The target is a uracil-DNA glycosylase-like domain-containing protein from Sphingomonadaceae.

Target sequence: MDDPANPDLLADITGALDWWRDAGVDYHFLDEPREWLTPPEAPVDERGLPERRPARAPAAPAEPEVARIGADALPRDLDAFAPWWLAEPLLDDGNTAGRIAPTGPRGAKLMVLVEEPEAEDSDALLSGPQGRLLDAMLAAFGIQREAIYLASALPRHTPAPDWSALIERGIGQVVAHHIALAAPERLLVFGGNILPLIGHELPQRPAVLRQFNQEERTIPMLASWGLTALMRQPRAKPVLWRAWLEWTAA

Starting nanobody, numbered sequentially rather than by an antibody scheme: QVQLQESGGGLVQAGGSLRLSCAVSGSLSDIYDVGWYRQAPGKQREFVASIINSGRTYYRDSVKGRFTISRDNAKNTVYLQMNSLKPEDTAVYYCNALKIIYGRYVRAEQYWGQGTQVTVSS

Here is the predicted structure of the unmutated complex.
Amino acid sequence: MDDPANPDLLADITGALDWWRDAGVDYHFLDEPREWLTPPEAPVDERGLPERRPARAPAAPAEPEVARIGADALPRDLDAFAPWWLAEPLLDDGNTAGRIAPTGPRGAKLMVLVEEPEAEDSDALLSGPQGRLLDAMLAAFGIQREAIYLASALPRHTPAPDWSALIERGIGQVVAHHIALAAPERLLVFGGNILPLIGHELPQRPAVLRQFNQEERTIPMLASWGLTALMRQPRAKPVLWRAWLEWTAA
Amino acid sequence: QVQLQESGGGLVQAGGSLRLSCAVSGSLSDIYDVGWYRQAPGKQREFVASIINSGRTYYRDSVKGRFTISRDNAKNTVYLQMNSLKPEDTAVYYCNALKIIYGRYVRAEQYWGQGTQVTVSS
């Protein structure tokens, strides 16, 4: 078991604090760990946690198979997924403009899943402010962006999406199938609206460890508040960083 | 380069039928799908129907059962048969072709025709 006083762990903590400054947020080093036991004051989050609730319609369970989105309707391998994603009219109202394909290798050590592309994305996911925060975090994690599998739950930037309607359309089955095709060793999810799509409860903290289960396969999952919420609430970043260190400790 | 030429639009009474044609020319080898979109005044362009290279077809819910998309590979032409037309179907109808471009990033490239007016009177 790794020792918290290990010099390598201290260097990791120092690197993580630098990415806070890259996000342009003002923060103080937390020198009183017990302050973390007190719930932080969080503003109302228009796209994040904890204000999001599923509609009265049931959460999108992973088990129901909508015939249109079942195995026969979905691509059978990862190489076919991006063309399908970019062109499939039934993913939304048939609007293919502005859709952004996932990137990265099959079997990546880390898959990163966000709710949607940024408004300024054109060729690649997360080319704007959220992308800059992600890059700072990946640098602190010691991971190159090119080594991750990066995907979104929605194919294009969609202000104020109707997540209940998307669950009923079967987008959850698409997301679960996508994860299975990408076959990552670990899954990092940014955004609480993704969790009901894949059969999980909304997280009550900025970061929680879960497991994604598909058939007989289990993938360790770290679920985080969305990148936009992390930018607005700097106190959530140390919680995520600590969860990452615990998750990846050998 | 892909060029698309629509034809077959016009004025028709509610309950009537029209057949739109989209002749596709140029570099055809990498087209993933061909489809129809429409735009009514003051509204955003919306999907109507598409046919992919395997022959599978897709329809907007509001036109299912009334519209049929088909393809004649010998003529490189895609058709939209529109039956039981309603005033709500009034719009400029655009043909669209979508290619998938493989490079550093996988992306879609879309080509549009100039549009053909369909007007359904009550």
């Amino acid at each position: 078991m790794d020792d918290p006083a290990n010099p390598d762990l201290l260097a990791d903590i120092t690197g993580a604090l630098d990415w806070w400054r890259d996000a342009g947020v003002d923060y103080h080093f937390l020198d009183e760990p017990r302050e973390w036991l007190t719930p932080p004051e969080a503003p109302v989050d228009e796209r994040g946690l904890p204000e999001r609730r599923p509609a009265r319609a049931p959460a999108a369970p992973a088990e129901p198979e909508v015939a249109r989105i079942g195995a026969d309707a979905l691509p059978r391998d990862l190489d076919a997924f991006a063309p399908w994603w970019l062109a499939e009219p039934l993913l939304d109202d048939g609007n293919t403009a502005g859709r952004i394909a996932p990137t990265g290798p099959r079997g990546a050590k880390l898959m990163v899943l966000v709710e949607e592309p940024e408004a300024e994305d054109s060729d690649a996911l997360l080319s704007g402010p959220q992308g800059r925060l992600l890059d700072a975090m990946l640098a602190a994690f010691g991971i190159q962006r090119e080594a991750i599998y990066l995907a979104s739950a929605l194919p294009r930037h969609t202000p104020a999406p109707d997540w209940s309607a998307l669950i009923e359309r079967g987008i959850g089955q698409v997301v679960a199938h996508h994860i299975a095709l990408a076959a990552p060793e670990r899954l990092l999810v940014f955004g609480g609206n993704i969790l009901p799509l894949i059969g999980h409860e909304l997280p009550q903290r900025p970061a929680v460890l879960r497991q994604f289960n598909q058939e007989e396969r289990t993938i360790p999952m770290l679920a985080s508040w969305g990148l936009t919420a992390l930018m607005r609430q700097p106190r959530a970043k140390p919680v995520l960083w600590r969860a990452w260190l615990e998750w990846t400790a050998a | 380069q892909v060029q698309l030429q629509e034809s077959g639009g016009g004025l028709v009474q509610a309950g009537g039928s029209l057949r739109l044609s989209c002749a596709v020319s140029g570099s055809l080898s990498d087209i993933y799908d061909v489809g129809w979109y429409r735009q009514a005044p003051g509204k955003q362009r919306e999907f109507v129907a598409s046919i992919i290279n395997s022959g599978r077809t897709y329809y907007r819910d509001s036109v299912k059962g009334r519209f049929t998309i088909s393809r004649d590979n010998a003529k490189n032409t895609v058709y939209l048969q529109m039956n039981s037309l309603k005033p709500e179907d009034t719009a400029v109808y655009y043909c669209n072709a979508l290619k998938i471009i493989y490079g550093r990033y996988v992306r879609a490239e879309q080509y549009w025709g100039q549009g053909t007016q369909v007007t359904v009177s009550s």

All structures and outcomes here are computed, not measured.

## Candidate 1

The binder's Asp33 (CDR1) goes to Glu and Ser50 (CDR2) to Thr. The originals only graze target Ala87 and Pro89, respectively. Bottom line: predicted binding improves, making this the running best.

Glu33 now rests against Ala87 and Thr50 against Pro89, while the binder shifts and its Tyr102 eases off target Pro83. An extra carbon on each side chain plausibly closes small gaps.

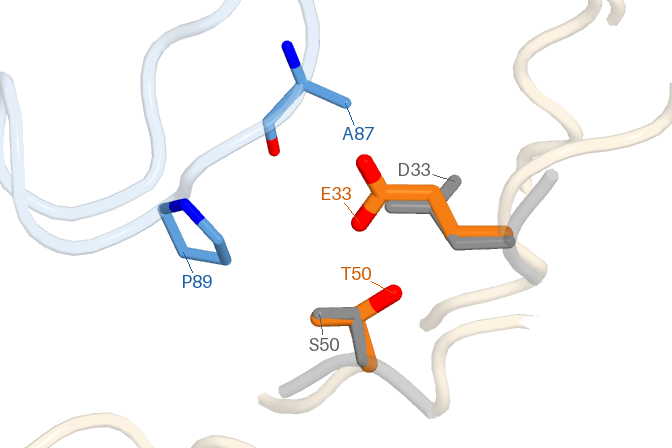
Asp33 to Glu and Ser50 to Thr by target Ala87 and Pro89, with old side chains gray, new ones orange and target residues blue. Each close-up shows one of several predicted models, with close polar atoms joined by dashes; the text follows the consensus of the predictions, so the two can differ.

## Candidate 2

Tyr32 to Ser changes a CDR1 ring lying against target Pro83 and Ala87. Arg107 to Lys changes a CDR3 residue that skims target Leu86 and Asp123. The pair is worth a look because it improves modelled binding, and both mutations carry forward.

Ser32 hardly reaches Ala87, but in the adjusted pose Lys107 forms a salt bridge with Asp123. That charge pairing may outweigh the lost ring contacts.

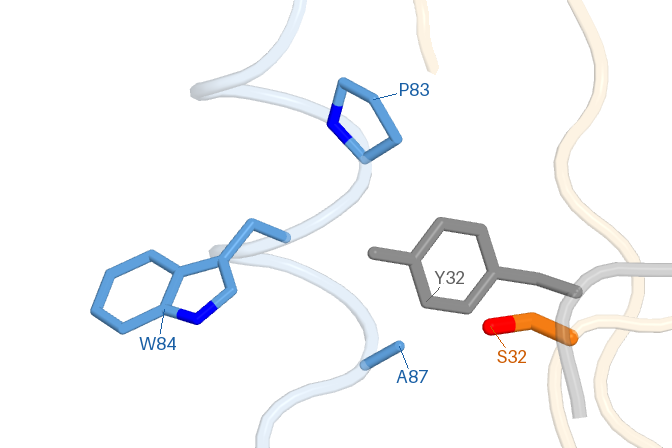
Tyr32 to Ser near target Pro83, Trp84 and Ala87.

## Candidate 3

In CDR3, Leu98 goes to Ile and Lys107 back to Arg. The leucine sits against target Ala87 and Thr96, and the lysine pairs with target Asp123. With these mutations, the complex is predicted to form far less readily.

The binder moves and its Tyr102 regains target Pro83, but Ile98 only brushes Thr96 and Arg107 makes no salt bridge. Both losses probably contribute.

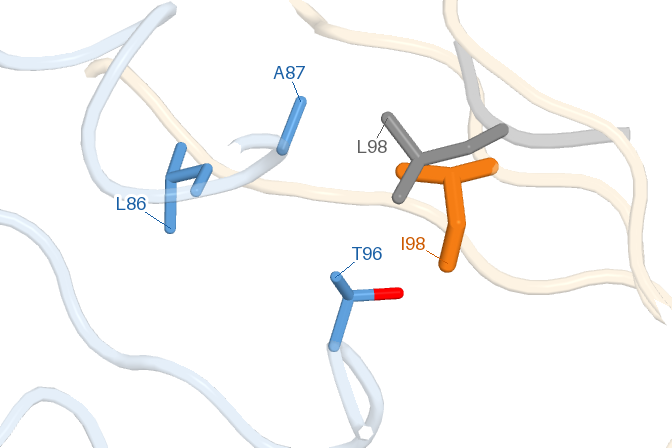
Leu98 to Ile near target Leu86, Ala87 and Thr96.

## Candidate 4

Glu33 to Lys reverses a CDR1 charge in light contact with target Ala87, Pro89 and Thr96. Gln110 to Val replaces a CDR3 hydrogen-bond partner of that threonine. Predicted binding is worse than that of the running best.

Lys33 hydrogen-bonds to target Thr96 and the Gly94 backbone, while Val110 finds no lasting contact. As the pose changes, binder Phe47 and Tyr58 lose Gly94, and binder Leu98 loses Ala87. The new bonds apparently don't cover those costs.

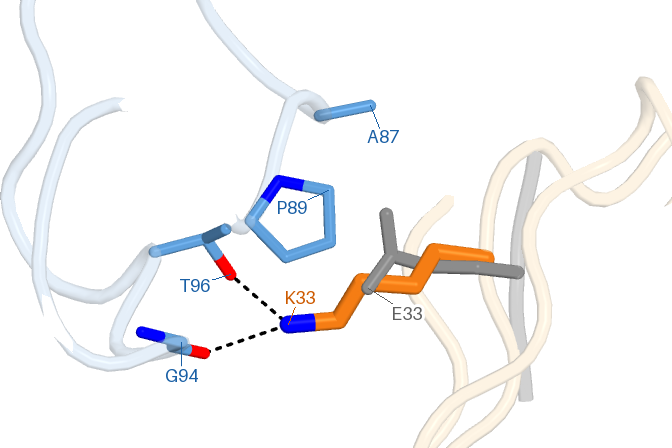
Glu33 to Lys among target Ala87, Pro89, Gly94 and Thr96.

## Candidate 5

Ile52 (CDR2), which leans on target Pro89, becomes Phe. Tyr105 (CDR3), which spans target Thr103, Asp123 and Ala124, becomes Lys. Bottom line: much poorer predicted binding.

Phe52 merely grazes target Ala87, Lys105 keeps only Ala124, and the repositioned binder's Ile100 leaves target Pro83. Phenylalanine may be too bulky here, and a flexible lysine probably covers less surface than a ring.

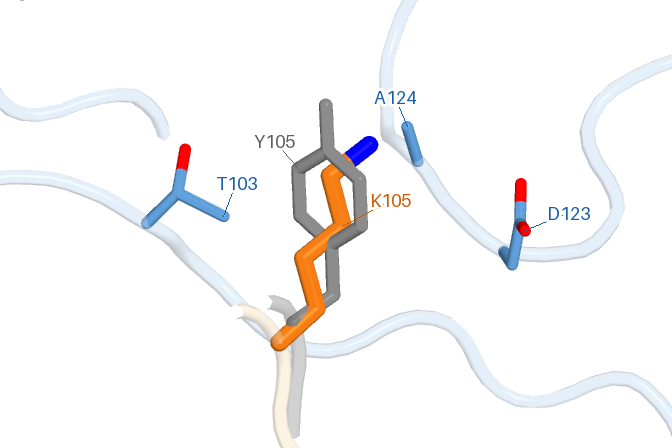
Tyr105 to Lys beside target Thr103, Asp123 and Ala124.

## Candidate 6

Arg56 (CDR2), salt-bridged to target Glu88, goes to Gln, and Tyr105, on the target's Thr103, Asp123 and Ala124 patch, goes to Trp. This pair is notable because it severely impairs computed binding.

No reliable pose emerges, so the reasons are guesses: neutral glutamine cannot keep the salt bridge, and tryptophan may overfill the patch.

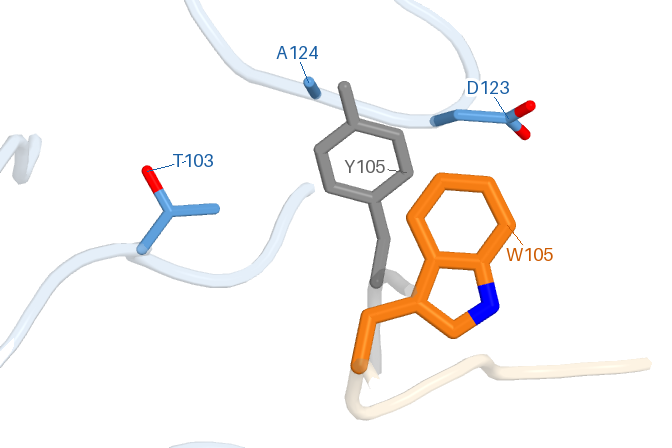
Tyr105 to Trp, overlaid on the earlier pose, with target Thr103, Asp123 and Ala124.

## Candidate 7

Ile100 (CDR3), nestled against target Pro83 and Leu86, becomes Thr, while Tyr105 on the target's Thr103 patch becomes His. If the binder takes both mutations, the complex is expected to form far less readily.

The binder's placement is too uncertain to read contacts. Threonine's smaller, polar side chain is plausibly a poor partner for proline and leucine.

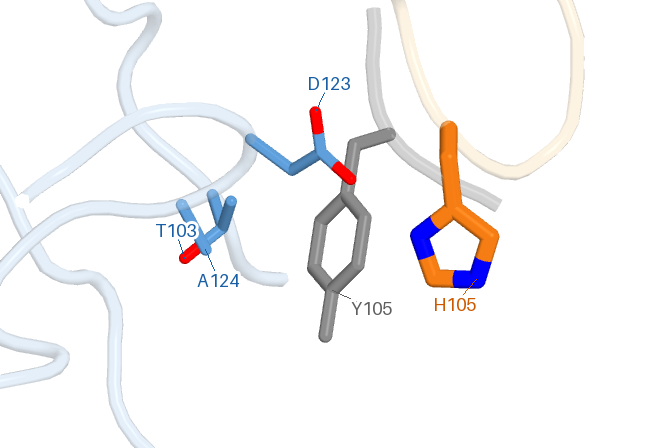
Tyr105 to His, overlaid on the earlier pose, with target Thr103, Asp123 and Ala124.

## Candidate 8

Glu33, loosely touching target Ala87, Pro89 and Thr96, goes to Arg, again with Tyr105 to His at the Thr103 patch. Modelled binding is far worse than that of the running best.

In a shifted pose, Arg33 hydrogen-bonds to the backbone of target Ala87 and Gly94 and lies against Pro89 and Thr96, but it also approaches target Arg99. His105 keeps target Thr103 and Ala124 and loses Asp123. Repulsion between the arginines may cancel the benefit of the added contacts.

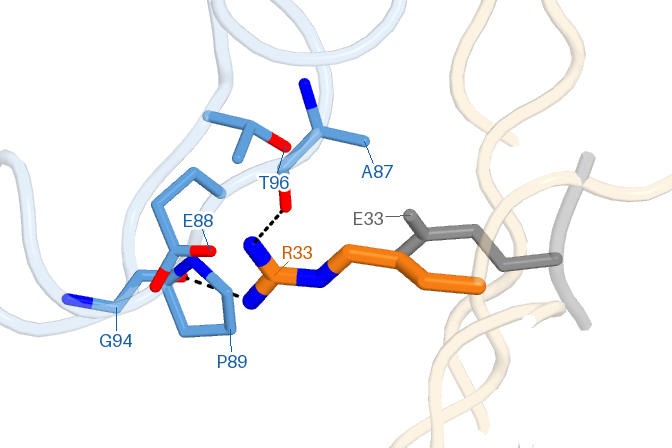
Glu33 to Arg among target Ala87, Pro89, Gly94 and Thr96.

## Candidate 9

Val106 to Thr and Lys107 to Ile alter CDR3 neighbors that contact target Ala82 and Asp123, respectively. Bottom line: predicted binding is much weaker.

There is no trustworthy pose to inspect. Isoleucine cannot form a salt bridge, and threonine brings a hydroxyl to a nonpolar contact, so either could be responsible.

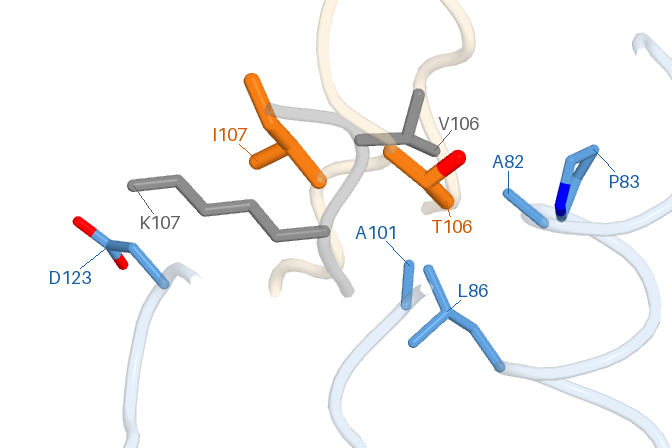
Val106 to Thr and Lys107 to Ile, overlaid on the earlier pose, near target Ala82, Leu86 and Asp123.

## Candidate 10

Arg56, the partner of target Glu88, goes to Tyr. Tyr102 (CDR3), just within reach of target Pro83, goes to Glu. The combination deserves attention because it sharply lowers predicted binding.

Tyr56 holds no consistent contact, Glu102 stays marginal, and binder Ile52 slips off target Pro89 as the pose moves. Leaving Glu88 without a positive partner is a likely cause.

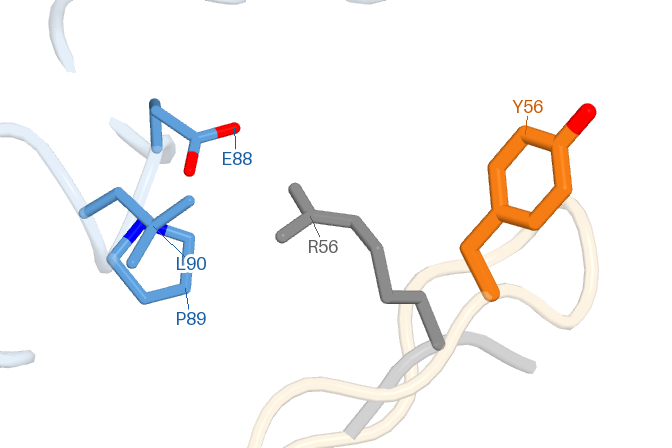
Arg56 to Tyr near target Glu88, Pro89 and Leu90.

## Candidate 11

Tyr58 (CDR2), covering target Pro89, Leu90, Asp93 and Gly94, becomes Trp. Leu98, against target Ala87 and Thr96, becomes Phe. With both in place, the complex is predicted to form much less readily.

The new contacts can't be assigned with confidence. Both mutations enlarge residues that already meet the target, so crowding is plausible.

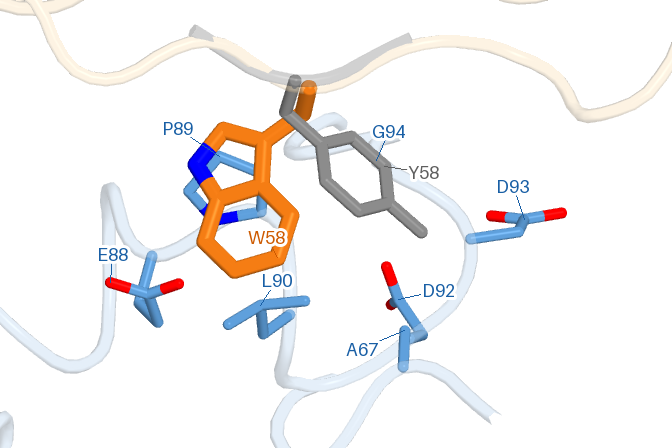
Tyr58 to Trp, overlaid on the earlier pose, with target Pro89, Leu90, Asp93 and Gly94.

## Candidate 12

Ile100 to Leu reshapes the contact with target Pro83 and Leu86, and Tyr105 to Leu the one with target Thr103, Asp123 and Ala124. Computed binding falls far below that of the running best.

No dependable pose results. Hydrophobicity alone seems insufficient, with shape mattering at one or both positions.

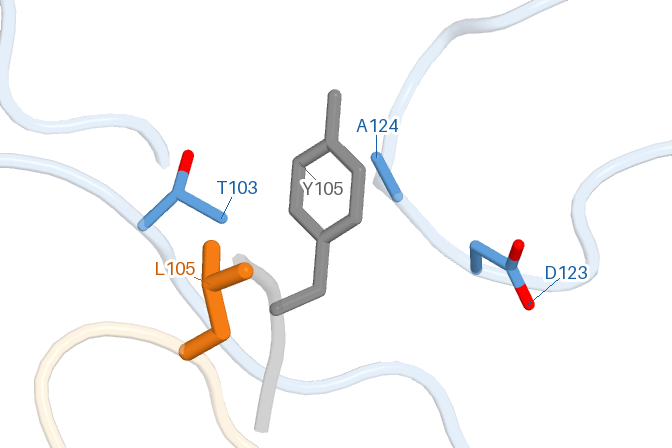
Tyr105 to Leu, overlaid on the earlier pose, with target Thr103, Asp123 and Ala124.

## Candidate 13

Tyr105 on the target's Thr103 patch goes to His, and Val106, against target Ala82, goes to Ile. Bottom line: predicted binding is about the same, and the running best stays.

His105 holds target Thr103 and Ala124 but not Asp123, Ile106 keeps Ala82, and a shift brings binder Tyr102 onto target Pro83. Histidine is thus tolerable here. Its partner mutations may explain the drops in candidates 7 and 8, or Ile106 may be compensating.

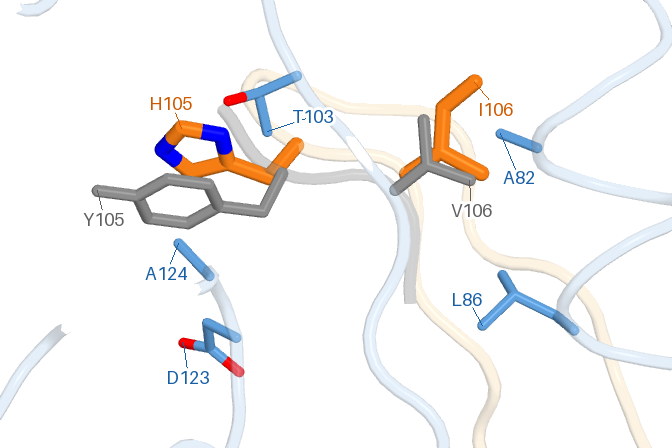
Tyr105 to His and Val106 to Ile near target Ala82, Thr103, Asp123 and Ala124, with the old binder overlaid on the new pose.

## Candidate 14

Ser32 (CDR1), which skims target Ala87, becomes Thr. Ala108 (CDR3), tucked against target Leu86, becomes Arg. The pair is instructive because it greatly weakens modelled binding.

The pose is uncertain, but a long, charged arginine probably fits badly where a methyl group meets leucine.

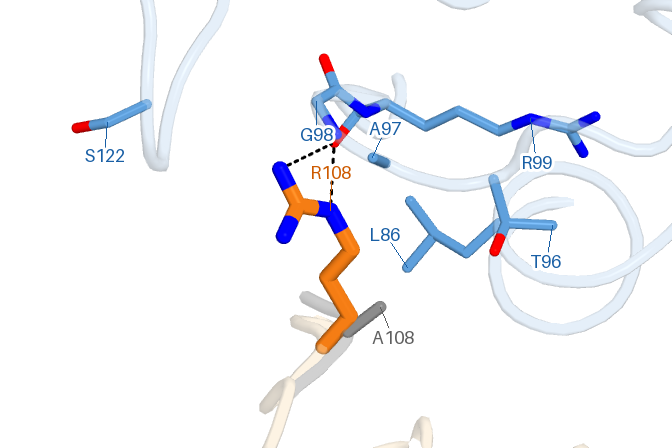
Ala108 to Arg near target Leu86, Thr96 and Arg99.

## Candidate 15

Ser32, lightly touching target Ala87, returns to Tyr. Tyr58, over target Pro89, Leu90, Asp93 and Gly94, goes to Arg. Predicted binding is better than that of the running best, so both are kept.

Tyr32 again covers target Pro83 and Ala87. Arg58 runs along target Glu88, Pro89 and Leu90 and takes over the Glu88 salt bridge from binder Arg56. In the new pose, binder Phe47 gains Pro89 as Ile52 loses it, Lys107 settles against target Asp123, and Leu98 leaves target Thr96. Arginine likely suits this spot by offering both a nonpolar stem and a charged tip, though the restored ring may share the credit.

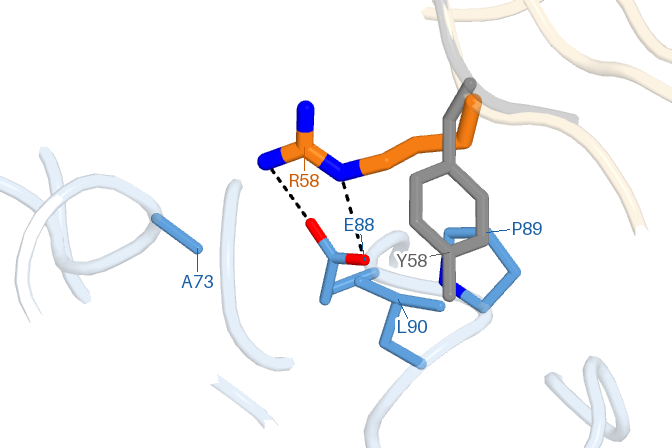
Tyr58 to Arg near target Glu88, Pro89 and Leu90, with the old binder overlaid on the new pose.

## What the predictions favor

Candidate 15 is the overall best, with far better predicted binding than the start. It carries Asp33 to Glu, Ser50 to Thr, Tyr58 to Arg and Arg107 to Lys.

Final sequence: QVQLQESGGGLVQAGGSLRLSCAVSGSLSDIYEVGWYRQAPGKQREFVATIINSGRTRYRDSVKGRFTISRDNAKNTVYLQMNSLKPEDTAVYYCNALKIIYGRYVKAEQYWGQGTQVTVSS

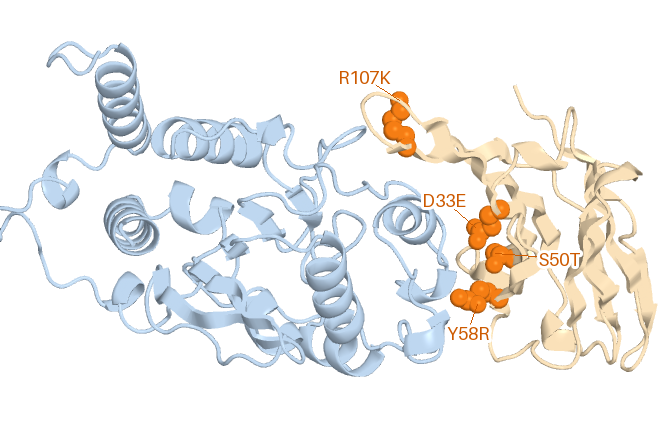
The final complex, with the target pale blue, the binder pale orange and side chains that differ from the start as orange spheres.

Because the mutations come in pairs, single-position preferences are inferences. The predictions favor closely fitted, largely nonpolar side chains over the target's helical Ala82, Pro83, Leu86 and Ala87, supplied by binder Tyr32, Leu98, Ile100, Val106 and Ala108, with Glu33 also touching Ala87. Binder position 105 is best served by a modest ring, Tyr or in one setting His.

They also favor positive partners for two target acids: binder Arg58 for Glu88, and Lys107 for Asp123. In the binder's framework, Phe47 covers target Pro89 and Gly94, and Tyr37 hydrogen-bonds to the Gly94 backbone. Binder Gln110 adds hydrogen bonds to target Thr96.

The changes they disfavor are leaving either acid unpaired, a positive charge at binder position 33, bulk at 108, reshaping Leu98 or Ile100, and giving up the polar side chain at 110.